Nanobody changes against an arsenate reductase

The target is arsenate reductase from a Rhodospirillales bacterium: MIKIYGLKNCDTCRKAMKWLENEKIDYLFHDFRKNELSGDTIINWIEKVSSEQLLNRRGTTWRNLSENEKGLVVSDRIVDLLIKYPSLIKRPVFIFEKNILVGFKEDTQNILKNFRRIV

The starting binder is a nanobody, numbered sequentially along its chain: QVQLVETGGGLVQPGGSLRLSCTASGFTFSNKINTWYRQAPGKQRELVAVILAVNGRTNYTDSVRGRFTISRDNTKNMVYLQMNSLKPEDTAVYYCNVYGSDSWGQGTQVTVSS

All structures and binding outcomes here are computed predictions, with no measured affinities behind them.

What happens when the starting design, our first template, takes tyrosine in place of Lys32, isoleucine in place of Val50 and tryptophan in place of Tyr99? The modelled interface deteriorates. In CDR3, Tyr99 hydrogen-bonds to the target's Thr108 and Val102 backbone. Tryptophan keeps hydrophobic contact but loses those bonds, and a salt bridge from binder Asp62 to target Arg117 also disappears. These losses may outweigh the wider reach of Ile50 in CDR2.

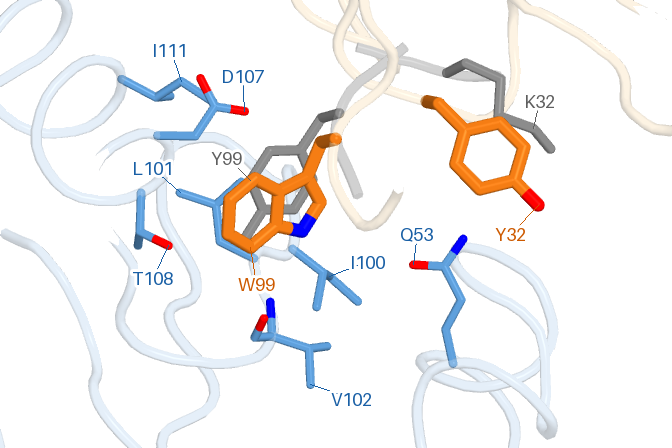
Tryptophan in place of Tyr99 and tyrosine in place of Lys32 near target Gln53, Leu101 and Thr108, with old side chains gray, new ones orange and target residues blue. Each close-up shows one of several predicted models, with close polar atoms joined by dashes; the text follows the consensus of the predictions, so the two can differ.

How does the binder fare with alanine in place of Leu52 and tryptophan in place of Tyr99? The pair is predicted to impair binding severely, and no reliable placement emerges. In the template, Leu52 of CDR2 rests against the target's Phe96, Asn99 and Phe115. Alanine is probably too small to fill that space, though the tryptophan may share the blame.

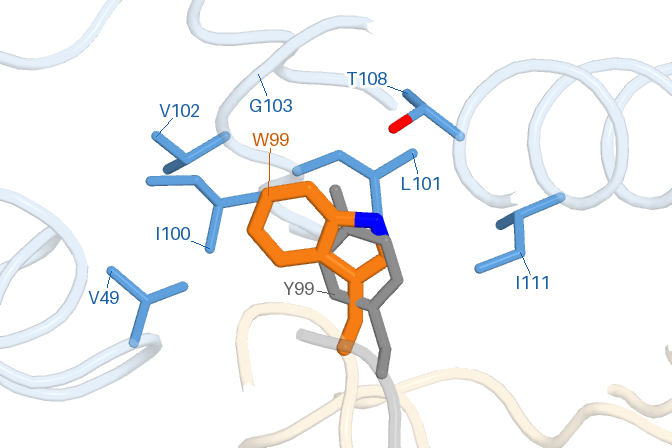
Tryptophan in place of Tyr99 near target Val49, Leu101 and Ile111.

What about isoleucine in place of Val50, tryptophan in place of Tyr99 and isoleucine in place of Gly100? The calculation strongly disfavors this candidate and cannot settle on a complex. Gly100 only grazes target Gln53 and Asp107, so enlarging it along with its neighbor could crowd CDR3, but there are no dependable new contacts to confirm this.

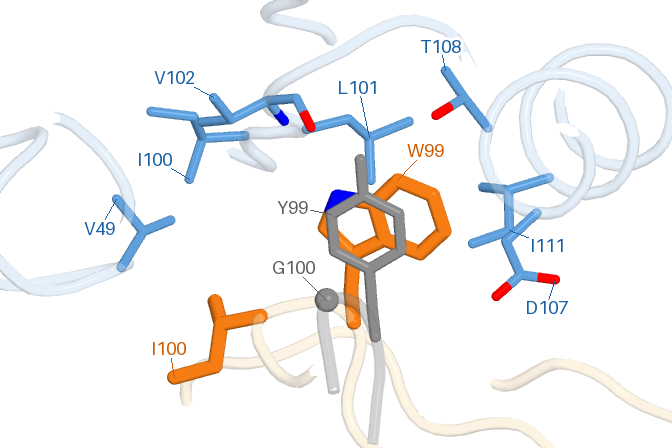
Tryptophan in place of Tyr99 and isoleucine in place of Gly100 near target Leu101, Val102 and Asp107.

What follows from isoleucine in place of Asn31, leucine in place of Tyr99 and aspartate in place of Gly100? They are predicted to destabilize the complex greatly, leaving its geometry uncertain. Asn31 in CDR1 has little contact to lose. More plausibly, leucine cannot supply tyrosine's side-chain hydrogen bonds, and aspartate brings a negative charge near the target's Asp107.

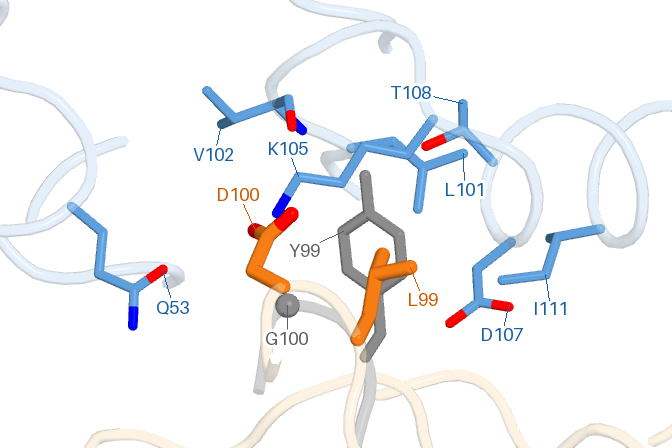
Leucine in place of Tyr99 and aspartate in place of Gly100 near target Gln53, Leu101 and Asp107.

What is the effect of leucine in place of Phe29, tyrosine in place of Lys32 and lysine in place of Arg57? The score is essentially level, so the template stays. Neither CDR1 position holds a lasting contact before or after. In CDR2, lysine preserves arginine's positive charge and its salt bridge to target Glu97.

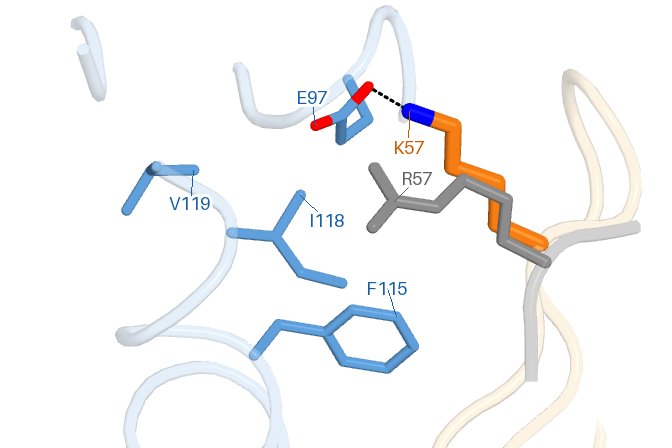
Lysine in place of Arg57 near target Glu97, Phe115 and Ile118.

How does CDR2 respond to lysine in place of Val50, methionine in place of Thr58 and glycine in place of Asn59? The candidate is far inferior by the score, with no trustworthy bound arrangement. Lysine would put a charge where valine meets the target's hydrophobic Phe115. Glycine removes a side chain that lies against target Phe115 and Ile118 and hydrogen-bonds to the Asn114 backbone. Either could be costly.

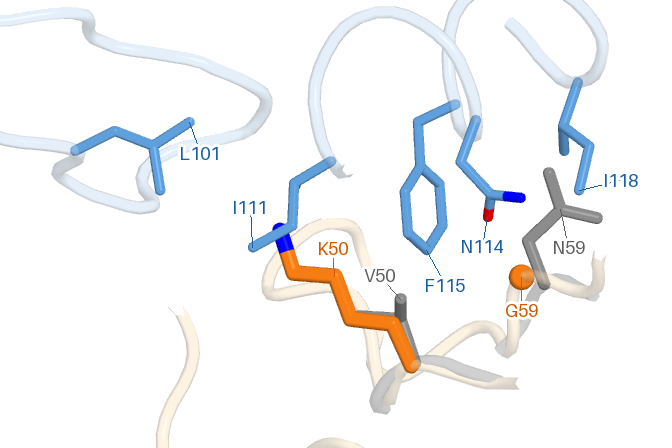
Glycine in place of Asn59 and lysine in place of Val50, overlaid on the template's pose near target Ile111, Asn114 and Phe115.

What comes of glycine in place of Ser30, tyrosine in place of Lys32 and glycine in place of Asn55? The modelled interface improves, and this candidate becomes the template. The contacts do not explain why: Gly30 stays clear of the target, Tyr32 just brushes its Lys48, and Gly55 gives up a hydrogen bond to its Glu97. The glycines may let CDR1 and CDR2 bend more comfortably.

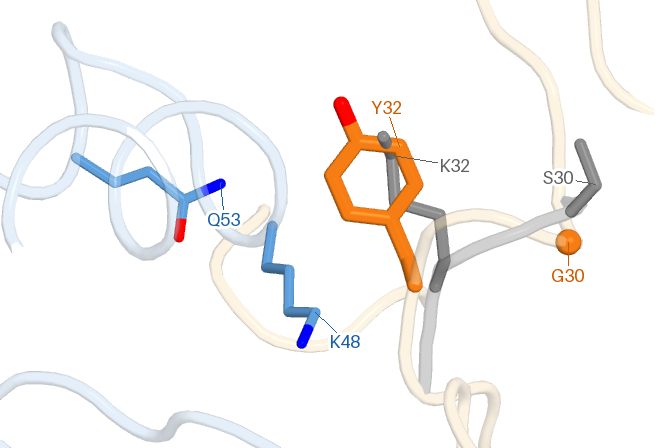
Tyrosine in place of Lys32 and glycine in place of Ser30 near target Lys48 and Gln53.

And with arginine in place of Asn31 and asparagine in place of Tyr32? Predicted binding is about unchanged, and the template is kept. Position 31 skims target Lys48 with either side chain, while position 32 loses only a faint touch on that lysine. This edge of CDR1 seems to contribute little here.

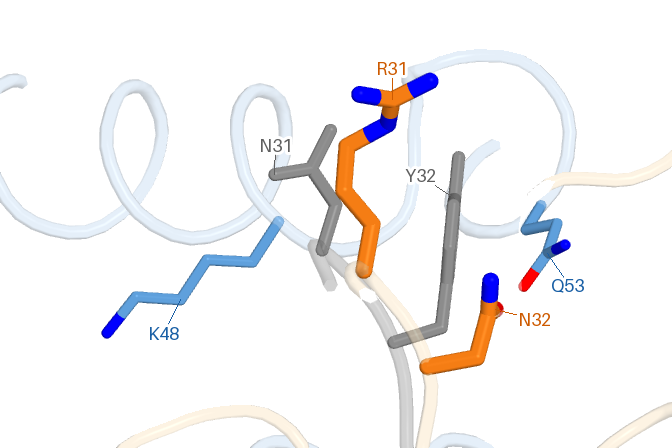
Arginine in place of Asn31 and asparagine in place of Tyr32 near target Lys48 and Gln53.

What do valine in place of Leu52, alanine in place of Val54 and glycine in place of Tyr99 do? Together they are predicted to impair binding drastically, and the model finds no convincing fit. Each shrinks a contacting side chain: Leu52 meets target Phe96 and Phe115, Val54 meets Lys48, Lys98 and Asn99, and Tyr99 covers Leu101 and Ile111. Too little buried surface probably remains.

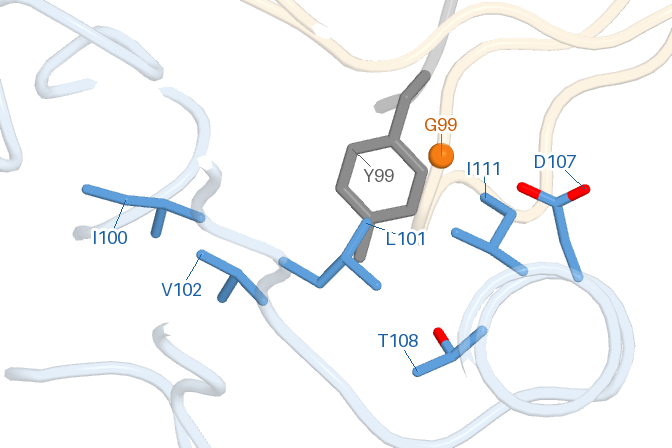
Glycine in place of Tyr99 near target Leu101, Thr108 and Ile111.

How do glutamate in place of Val54 and lysine in place of Arg57 compare with the template? The calculation disfavors them. Glu54 gains a salt bridge to target Lys48 and keeps its backbone hydrogen bond to Asn99, but no longer nestles against that asparagine. Lys57 still pairs with target Glu97 but leaves Phe115. An exposed salt bridge may not repay the lost packing.

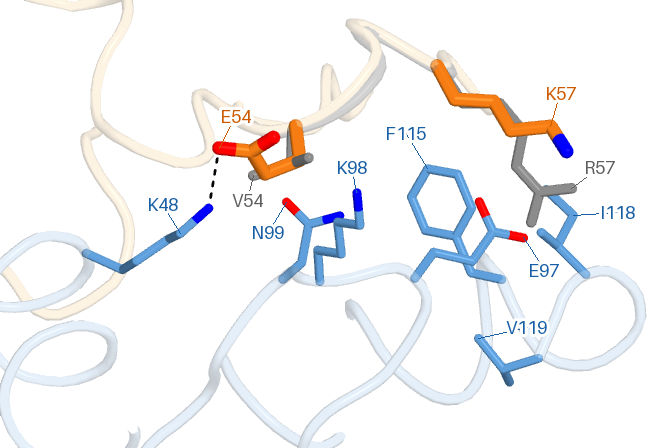
Glutamate in place of Val54 and lysine in place of Arg57 near target Lys48, Glu97, Asn99 and Phe115.

What does the current template make of isoleucine in place of Val50, tryptophan in place of Tyr99 and isoleucine in place of Gly100? The set is predicted to stabilize the complex and is carried forward. Ile50 extends from target Phe115 to Ile111 and Asn114. Trp99 trades tyrosine's hydrogen bonds for a backbone bond to target Lys105 and lies against Val49, Leu101 and Val102. The binder's Ile100 leans on target Gln53, and its unchanged Ile33 now meets Phe96, Asn99 and Ile111.

The same changes were strongly disfavored in the starting design, so their value appears to depend on one or more of the binder's Gly30, Tyr32 and Gly55.

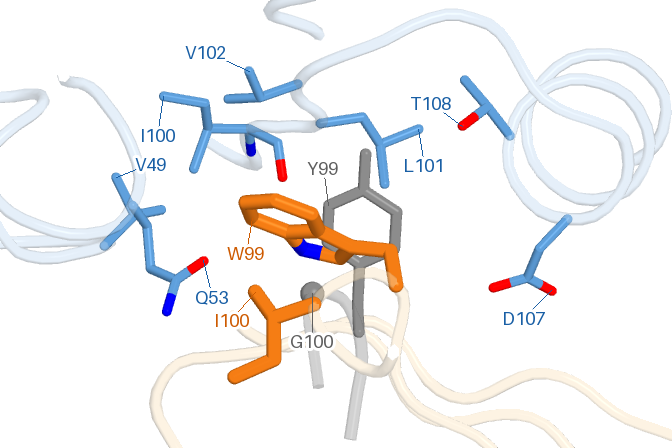
Tryptophan in place of Tyr99 and isoleucine in place of Gly100 near target Val49, Gln53, Leu101 and Val102.

What is predicted for proline in place of Thr35, histidine in place of Leu52 and lysine in place of Arg57? The modelled interface deteriorates sharply, and the binder's position becomes uncertain. Proline cannot donate Thr35's hydrogen bond to target Asp107 and may distort the binder's strand. Histidine puts a polar ring beside target Phe96 and Phe115. Both are likelier causes than the conservative lysine.

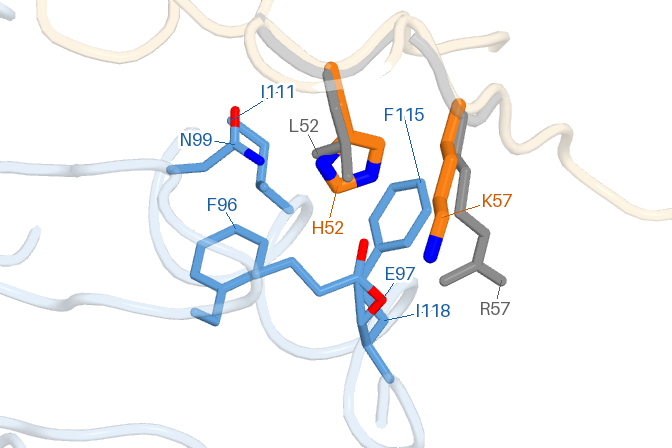
Histidine in place of Leu52 and lysine in place of Arg57, overlaid on the template's pose near target Phe96, Glu97 and Phe115.

Where do threonine in place of Ile50, phenylalanine in place of Leu52 and isoleucine in place of Val54 lead? The result is much inferior by the score and yields no credible docking. Threonine adds polarity beside target Ile111 and Phe115, while the larger residues may crowd the area around target Asn99. Every candidate replacing Leu52 has fared badly, which suggests a close fit, although each carried other changes.

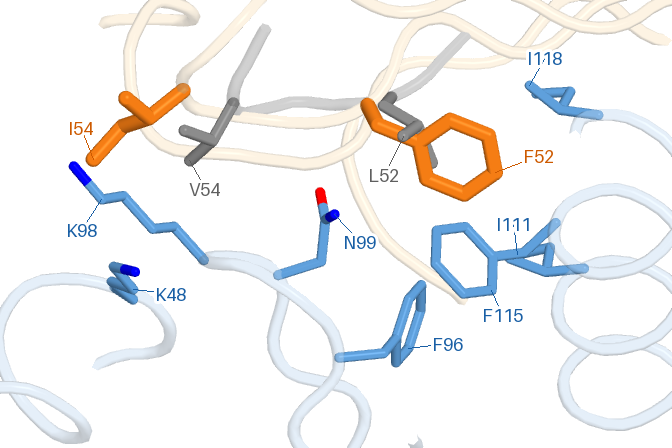
Phenylalanine in place of Leu52 and isoleucine in place of Val54 near target Phe96, Lys98, Asn99 and Phe115.

What if the binder has leucine in place of Ile33 and tyrosine in place of Trp99? This is predicted to destabilize the complex substantially. Leu33 retains target Ile111 but loses Phe96, Asn99 and Leu101. Tyr99 regains its hydrogen bond to the target's Val102 backbone, yet loses Val49 and Lys105. The binder's Thr35 and Tyr37 also lose hydrogen bonds. Since tyrosine served in earlier templates, isoleucine's branching at 33 may matter, though neither change is isolated.

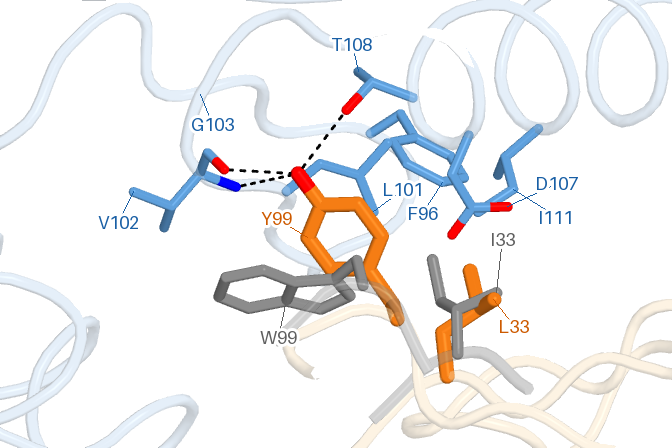
Tyrosine in place of Trp99 and leucine in place of Ile33 near target Phe96, Leu101, Val102 and Ile111.

How about valine in place of Ile50, lysine in place of Arg57 and aspartate in place of Trp99? The combination is predicted to impair binding. Val50 reaches the same target residues as isoleucine, and Lys57 keeps the salt bridge. Asp99 preserves the backbone bond to target Lys105 but loses Val49 and Val102, and binder Thr35 releases target Asp107. A small charged residue probably covers this hydrophobic patch poorly.

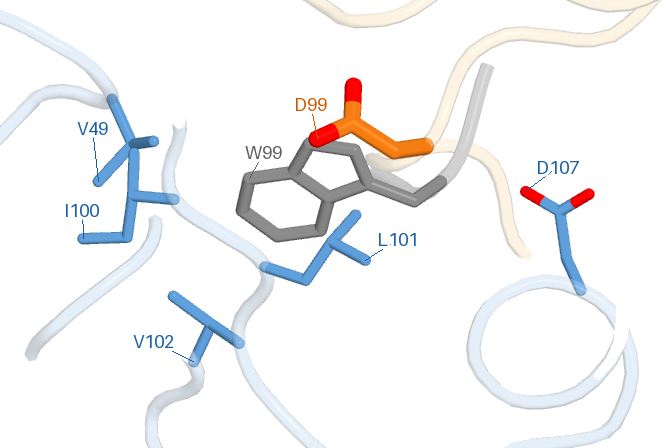
Aspartate in place of Trp99 near target Val49, Leu101 and Val102.

What results from leucine in place of Phe29 and glutamate in place of Asp102? The calculation favors this candidate, and both changes are kept. In CDR3, Asp102 only grazes target Lys105, whereas the longer glutamate forms a salt bridge with target Arg58. Position 29 remains out of steady contact, so the bridge is the likelier explanation.

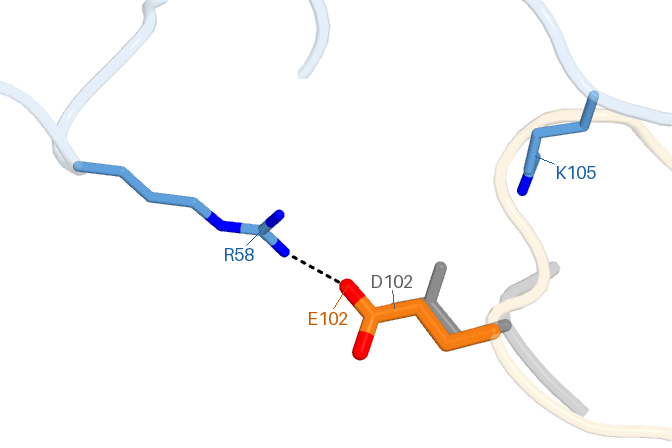
Glutamate in place of Asp102 near target Arg58 and Lys105.

This last candidate is the best overall, far superior to the start by the score and with a confidently modelled interface: QVQLVETGGGLVQPGGSLRLSCTASGFTLGNYINTWYRQAPGKQRELVAIILAVGGRTNYTDSVRGRFTISRDNTKNMVYLQMNSLKPEDTAVYYCNVWISESWGQGTQVTVSS

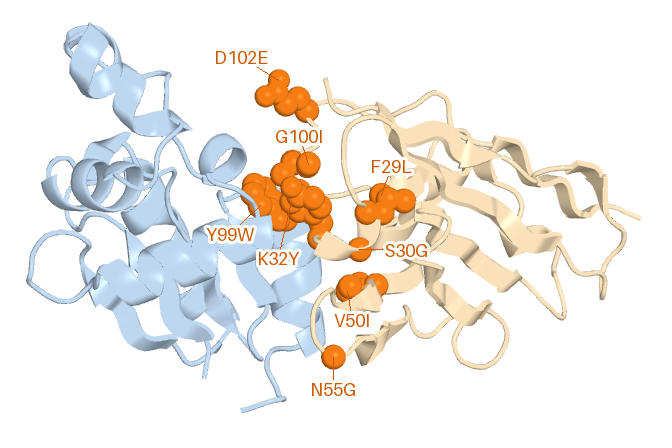
The final complex, with the target pale blue, the binder pale orange and side chains that differ from the start as orange spheres.

The predictions favor hydrophobic cover for the target's Phe96, Leu101, Ile111 and Phe115, supplied by the binder's Ile33, Ile50 and Leu52. They also favor a large aromatic at binder position 99. Tryptophan spans target Val49, Leu101 and Val102, but is favored only together with isoleucines at 50 and 100, and only after the changes at 30, 32 and 55.

Around this core, the preferred design has hydrogen-bonding side chains at 35 and 37 for target Asp107, and at 59 for target Asn114. Valine at 54 lies against target Asn99, a positive charge at 57 meets target Glu97, and glutamate at 102 reaches target Arg58.

The calculations argue against shrinking or reshaping the core side chains, putting charged or polar groups on the hydrophobic patch, and trading close packing for an exposed salt bridge. Because the changes came in groups, these preferences for individual positions remain inferences.